Target, a transcriptional repressor from Candidatus Roizmanbacteria: MIPQHISKLQEKGFRMTQARSSIINLLENTDHPITASSIHKILKRIGVSINITTVYREIEFLLNERIIEKVPLMDNELHYEVTGRPHHHHLFCTSCSSIKDIVLQSEKGLLEEVHDASSYDITRHSLAFFGTCPDCK

Starting binder, a 118-residue nanobody (VHH): EVQLVESGGGLVQPGGSLTLSCAASGSIASANYVAWYRQAPGKKRELVAGILGQTDTRYADSVKGRFTISRDNAKNSVYLQMNSLRAEDTAVYYCAVMIVDRNYKFHWGQGTLVTVSS

This is the structural model for those sequences.
Amino acid sequence: MIPQHISKLQEKGFRMTQARSSIINLLENTDHPITASSIHKILKRIGVSINITTVYREIEFLLNERIIEKVPLMDNELHYEVTGRPHHHHLFCTSCSSIKDIVLQSEKGLLEEVHDASSYDITRHSLAFFGTCPDCK
Amino acid sequence: EVQLVESGGGLVQPGGSLTLSCAASGSIASANYVAWYRQAPGKKRELVAGILGQTDTRYADSVKGRFTISRDNAKNSVYLQMNSLRAEDTAVYYCAVMIVDRNYKFHWGQGTLVTVSS
Repeated sequence: MIPQHISKLQEKGFRMTQARSSIINLLENTDHPITASSIHKILKRIGVSINITTVYREIEFLLNERIIEKVPLMDNELHYEVTGRPHHHHLFCTSCSSIKDIVLQSEKGLLEEVHDASSYDITRHSLAFFGTCPDCK
Repeated sequence: EVQLVESGGGLVQPGGSLTLSCAASGSIASANYVAWYRQAPGKKRELVAGILGQTDTRYADSVKGRFTISRDNAKNSVYLQMNSLRAEDTAVYYCAVMIVDRNYKFHWGQGTLVTVSS
């Protein structure tokens, strides 16, 4: 089965190089946001030989095509994840730097409050929670 | 830590077939990469087949067209179907899984021996 994002790019006529398909397949199967440096390290370990410059260039391309999105974390390196994932948010452990996804049952009241206070029509949102994971307590 | 146990190895004649199985102690649904490697005596461990993500299969040239890798997330298992076996396929075969976390470590099985001989 061809991943949804790869099919989308092929329909637009873009070439699917090994580098591009490897990055997309990695990101689609990752439960949490990851960095360009992590993508590079993982691909190197599995024998996909691309340099870090190629990884950044492909990330820029994937951002422009809205295949991936930036995840707003308070870190000194940008994190990325594929678009179209089920709605979720992120937990960040301030002690060990682990990241975990969380799905909240209801956010309607929060979004209504934001709309009422700003008059913005909210089209997307992301929450990051910072605390101490169970292993670090 | 995920633990991996291979099975299905053994003695087989040239031209024969074997199916290797790799059972994981935990979920592999989020595994970014699953693979089979092999190591013949006196040689370096080499990639045989891998799956990046869920569907991006990769094969060593020496096994392409003869071997098929698959994963079954519901059973937490990885498989290697080996057809048209040759003497040079004799090796210890290792299952490997990578789950992206802070460590990016491969988790390895203990290996299963495949011997292709008359």

Numbering runs sequentially along each chain and follows no antibody scheme. The starting site comprises target helix residues, including N25, L26, N29, I42, R45 and I46, and the loop bearing T30 and H32. The binder's CDR1 lies near target N29, CDR2 near target S22 and N25, and CDR3 over target I42 and I46. All structures here are predicted, and every binding outcome is computed from them rather than measured. Each variant is ranked against the incumbent, the best design so far, from which it is made.

The first variant is S30N+L52G. Binder S30 in CDR1 only grazes target N29 and D31, while L52 in CDR2 rests against target S22, N25 and I46. The predicted interface is far less stable, and the starting design remains the incumbent. No reliable binding orientation emerges. Glycine removes a side chain that covers the helical surface, a likely cause, although this pair alone cannot separate the two effects.

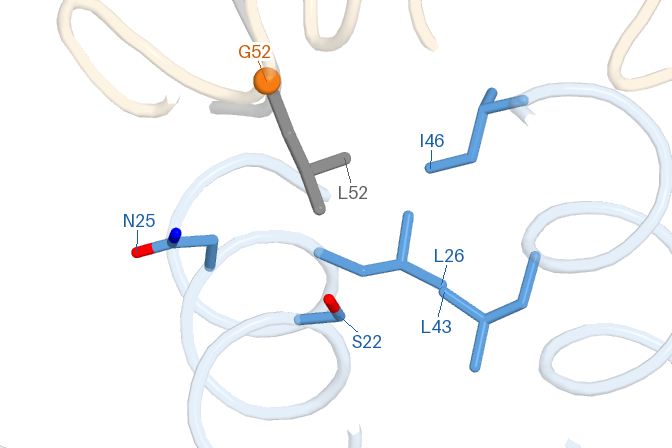
L52G beside target S22, N25, L26 and I46, with the old side chain in gray, the new residue in orange and target residues in blue. Only one of the repeated predictions is pictured each time, with dashes for its possible hydrogen bonds; a bond that most other predictions lack is treated as absent in the text.

In T55S+D101Y, binder T55 contacts target M1 and hydrogen-bonds to its backbone, and binder D101 skims target H32. The modelled complex seems about as tightly bound, and the incumbent stands. S55 keeps the hydrogen bond, the backbone of Y101 bonds to target H32, and binder F106 reaches target R45. Serine preserves the hydroxyl, which may be enough at position 55, and the added contacts bring no evident net gain.

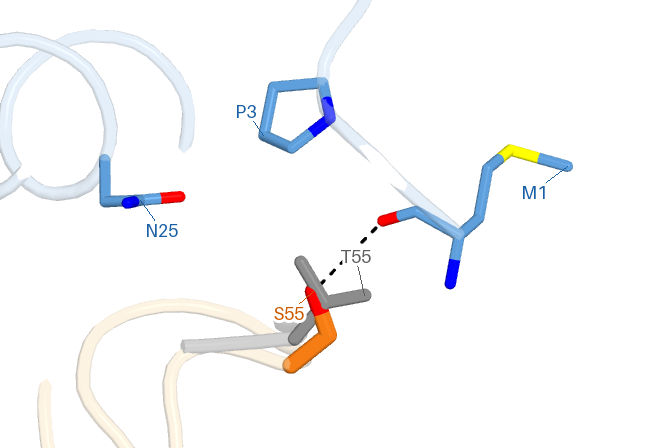
T55S beside target M1, P3 and N25.

V100Y replaces a CDR3 valine that sits against target T30 and I42 and bonds through its backbone to target H32. The replacement greatly weakens predicted binding and is dropped. The binder can no longer be placed with confidence, perhaps because the ring is too large for the space its present neighbours leave.

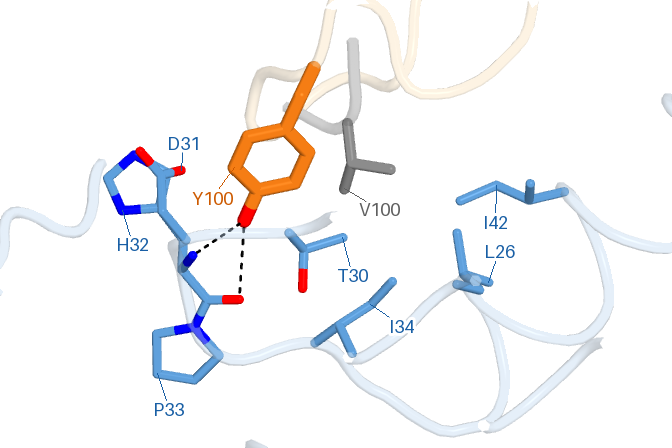
V100Y among target T30, H32, I34 and I42.

R58Q alters a CDR2 arginine that hydrogen-bonds to target S22. In computed binding it is probably indistinguishable from the incumbent, which stays. Q58 bonds to the backbone of target I46, so one polar contact apparently compensates for another.

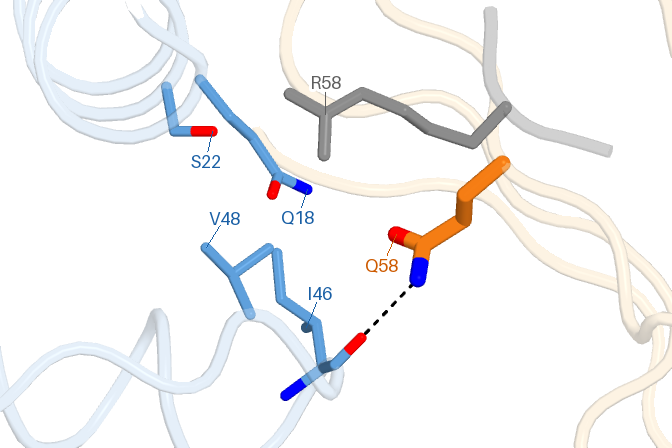
R58Q near target Q18, S22, I46 and V48.

L52I+G53V changes the leucine lying on target S22, N25 and I46, and the adjacent glycine, which lightly touches target N25 and N29. The interface is predicted to be much less stable, and neither replacement is kept. With no dependable pose, the cause is uncertain. Two side chains that branch next to the backbone may crowd the target helix or distort CDR2.

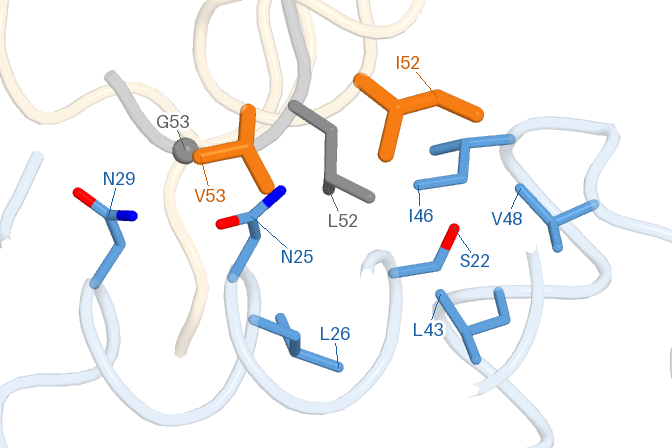
L52I+G53V facing target S22, N25, N29 and I46.

D56T replaces a CDR2 aspartate that leans on target N25 and hydrogen-bonds to it. The modelled complex seems far more loosely bound, leaving the incumbent in place. No trustworthy contacts can be assigned, but the branched, neutral threonine may be unable to reproduce the carboxylate's bond.

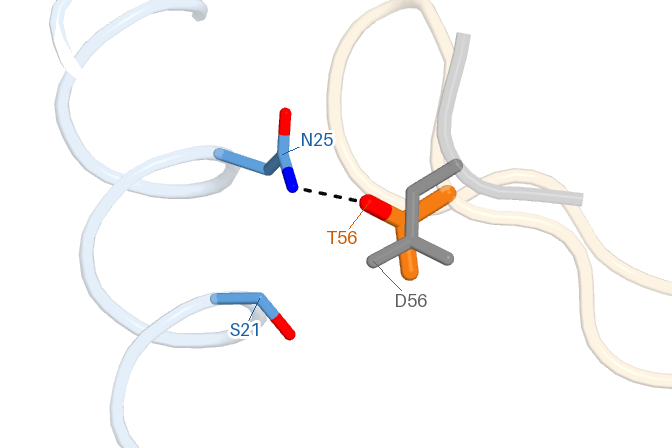
D56T beside target S21 and N25.

S30N alone revisits the serine at the fringe of target N29 and D31. It leaves predicted binding essentially as is and is not carried forward. N30 gains a hydrogen bond to target D31, probably worth little at an edge where water competes. This tolerance points to L52G as the damaging half of the first variant.

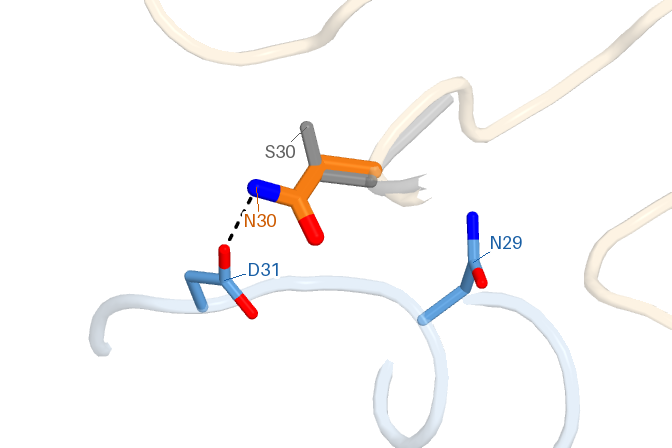
S30N beside target N29 and D31.

M98L+V100Y changes two CDR3 residues: M98, which lies on target I42 and I46, and V100, which contacts target T30, H32 and I42. The variant is predicted to bind more tightly and becomes the incumbent. L98 keeps target I42, and Y100 spreads across target T30, I34, S38 and I42. Binder R102 gains a salt bridge to target D75 and a hydrogen bond to target H79, while binder F106 leaves target I46. Since V100Y alone ranks so poorly, the shorter leucine plausibly makes room for the ring. M98L is not tested by itself.

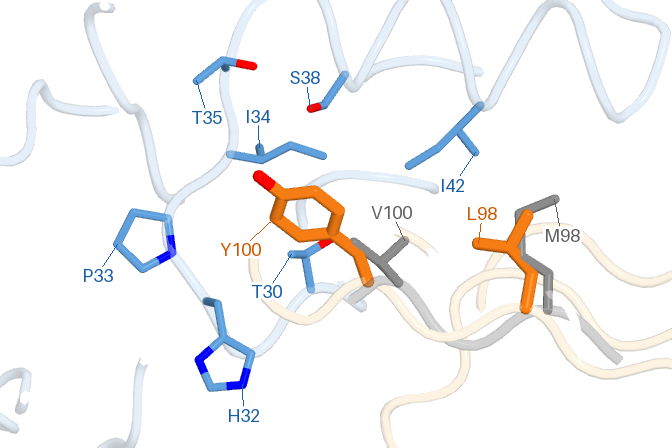
M98L+V100Y among target T30, I34, S38 and I42.

N32L replaces a CDR1 asparagine that touches target L26 and hydrogen-bonds to target T30. The predicted interface is more stable, and N32L joins the incumbent. L32 nestles against target L26, N29 and T30. The pose shifts, bringing binder framework residue Y37 onto target R45, with a hydrogen bond to its backbone, while binder A31 loses its bond to target N29. A nonpolar side chain probably suits the surface around target L26 better than an amide does.

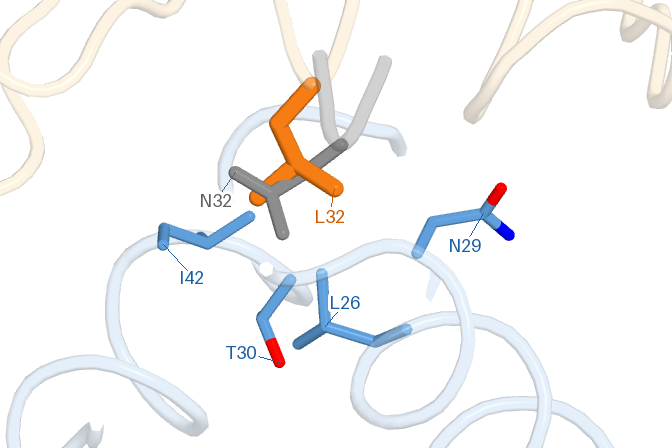
N32L among target L26, N29, T30 and I42.

In R58Q+N103G, binder R58 now only brushes target S22, N25, I46 and V48, and N103 in CDR3 has no consistent partner. The modelled complex seems more tightly bound, and both replacements are kept. Q58 bonds to the backbone of target I46, while G103 makes no steady contact. Binder L52 gains target N29, and binder F106 gains target I42. R58Q is neutral in the starting design, so the gain could reflect a better fit for glutamine in the shifted pose, a CDR3 conformation that glycine permits, or both.

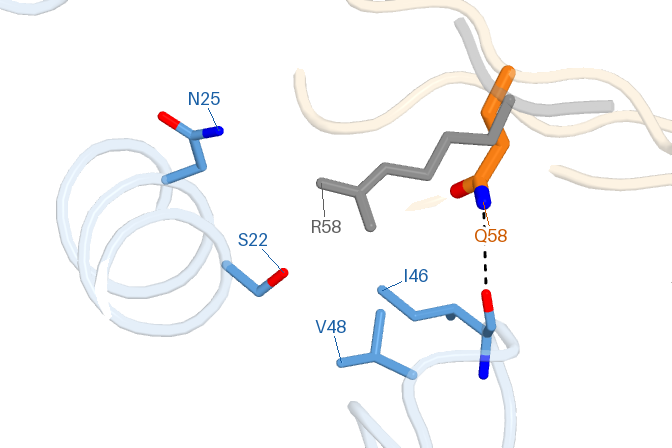
R58Q near target S22, N25, I46 and V48.

L52P+R102T replaces the leucine now covering target N25, L26 and N29, and the CDR3 arginine now resting on target C96. The pair sharply weakens predicted binding and is discarded. No convincing arrangement of the complex results. Proline may bend CDR2 and sacrifice packing, consistent with the other variants lacking L52, though R102T may contribute.

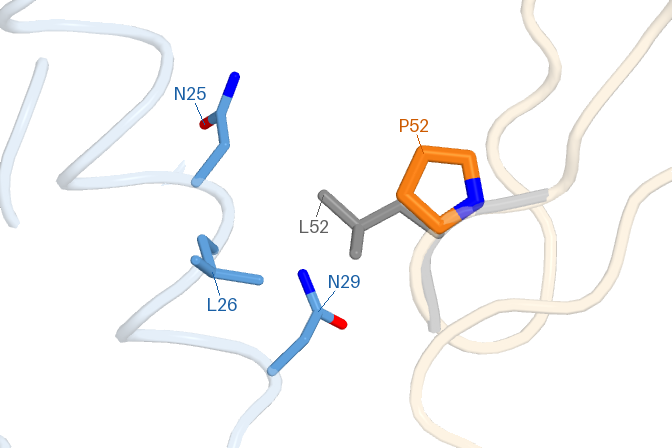
L52P, overlaid on the incumbent's pose, beside target N25, L26 and N29.

In Y100Q+R102Y, binder Y100 now lies against target H32 and hydrogen-bonds to the backbone of target I99, while binder R102 touches target C96. Computed binding is far looser, and the incumbent holds. Q100 turns to target N29 through H32, and Y102 only skirts target D135. The glutamine's new hydrogen bonds apparently cannot make up for losing the ring and the reach toward target C96 and I99, but the two effects are not separated.

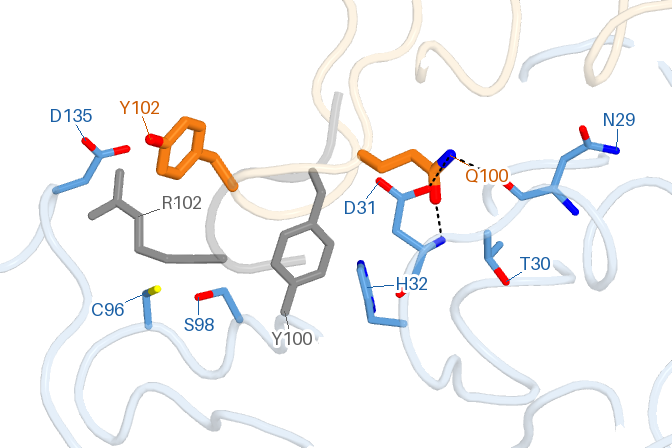
Y100Q+R102Y with target N29, D31, H32, C96 and D135.

Y104L+F106V replaces two CDR3 aromatics. Y104 covers target T30, H32, I34 and I42 and hydrogen-bonds to target D31 and H32, and F106 sits on target I42 and R45. The predicted interface is far less stable, and the pair is dropped. In a shifted pose, L104 touches only target K41 and I42, and V106 only target R45. The smaller side chains probably leave the site underfilled, and leucine cannot supply the tyrosine's hydroxyl.

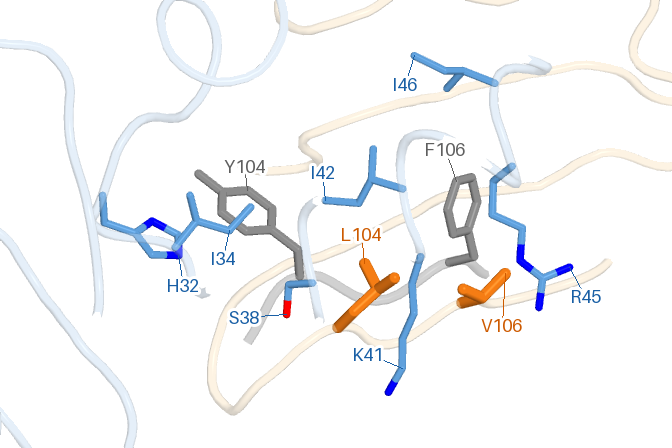
Y104L+F106V among target H32, I34, K41, I42 and R45.

Y100M changes only the tyrosine spanning target H32 and I99. The modelled complex seems much more loosely bound, so the tyrosine stays. M100 still touches target H32 but lacks the bond to target I99, and the pose shifts, separating binder Y37 from target R45. Hydrophobic bulk alone thus appears insufficient here.

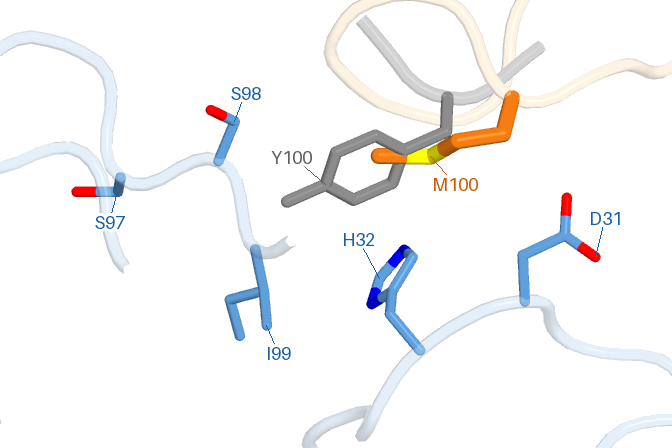
Y100M with target D31, H32, S97, S98 and I99.

Y100N+R102G again alters the binder residues that contact target H32, I99 and C96. It greatly weakens predicted binding and is not kept. N100 hydrogen-bonds to target D31 and H32, G102 has no lasting contact, and a shift in pose costs the framework contacts of binder Y37 and L47. These shorter residues likely cannot bridge the target's loop and strand.

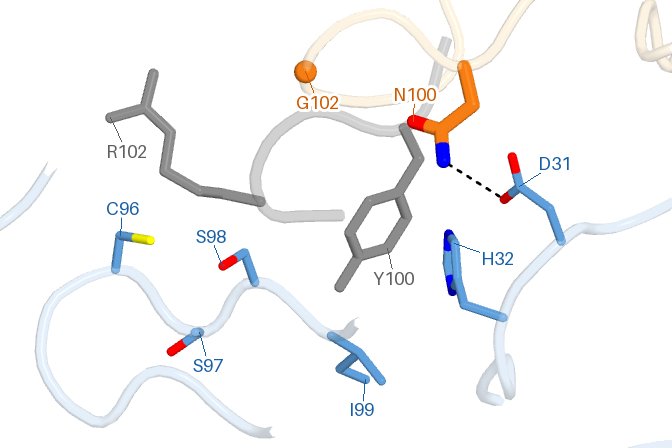
Y100N+R102G with target D31, H32, C96 and I99.

The best design overall carries N32L+R58Q+M98L+V100Y+N103G, ranks far above the start and has a confidently predicted interface: EVQLVESGGGLVQPGGSLTLSCAASGSIASALYVAWYRQAPGKKRELVAGILGQTDTQYADSVKGRFTISRDNAKNSVYLQMNSLRAEDTAVYYCAVLIYDRGYKFHWGQGTLVTVSS

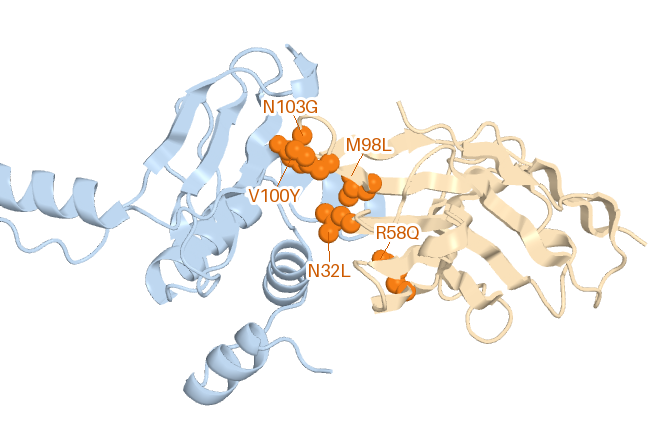
The final complex, with the target in pale blue, the binder in pale orange and side chains that differ from the start as orange spheres.

Against this target, the predictions favor nonpolar cover on the helices: binder L32 and L52 around target L26, binder L98 and F106 on target I42, and binder Y33 and L47 on target I46. Framework residues Y37 and W108 lie against target R45. Tyrosines at binder positions 100 and 104 combine ring packing with hydrogen bonds, to target I99 and to target D31 and H32 respectively, although Y100 is favored only alongside L98. Binder Q58, bonded to the backbone of target I46, is favored together with G103, while positions 30, 55 and 101 tolerate the replacements tried on the starting design. The predictions argue against threonine at binder position 56 in the starting pose, and against variants that give up L52, shrink the aromatic pair at 104 and 106, or trade Y100 for methionine or an amide side chain, even when new hydrogen bonds form.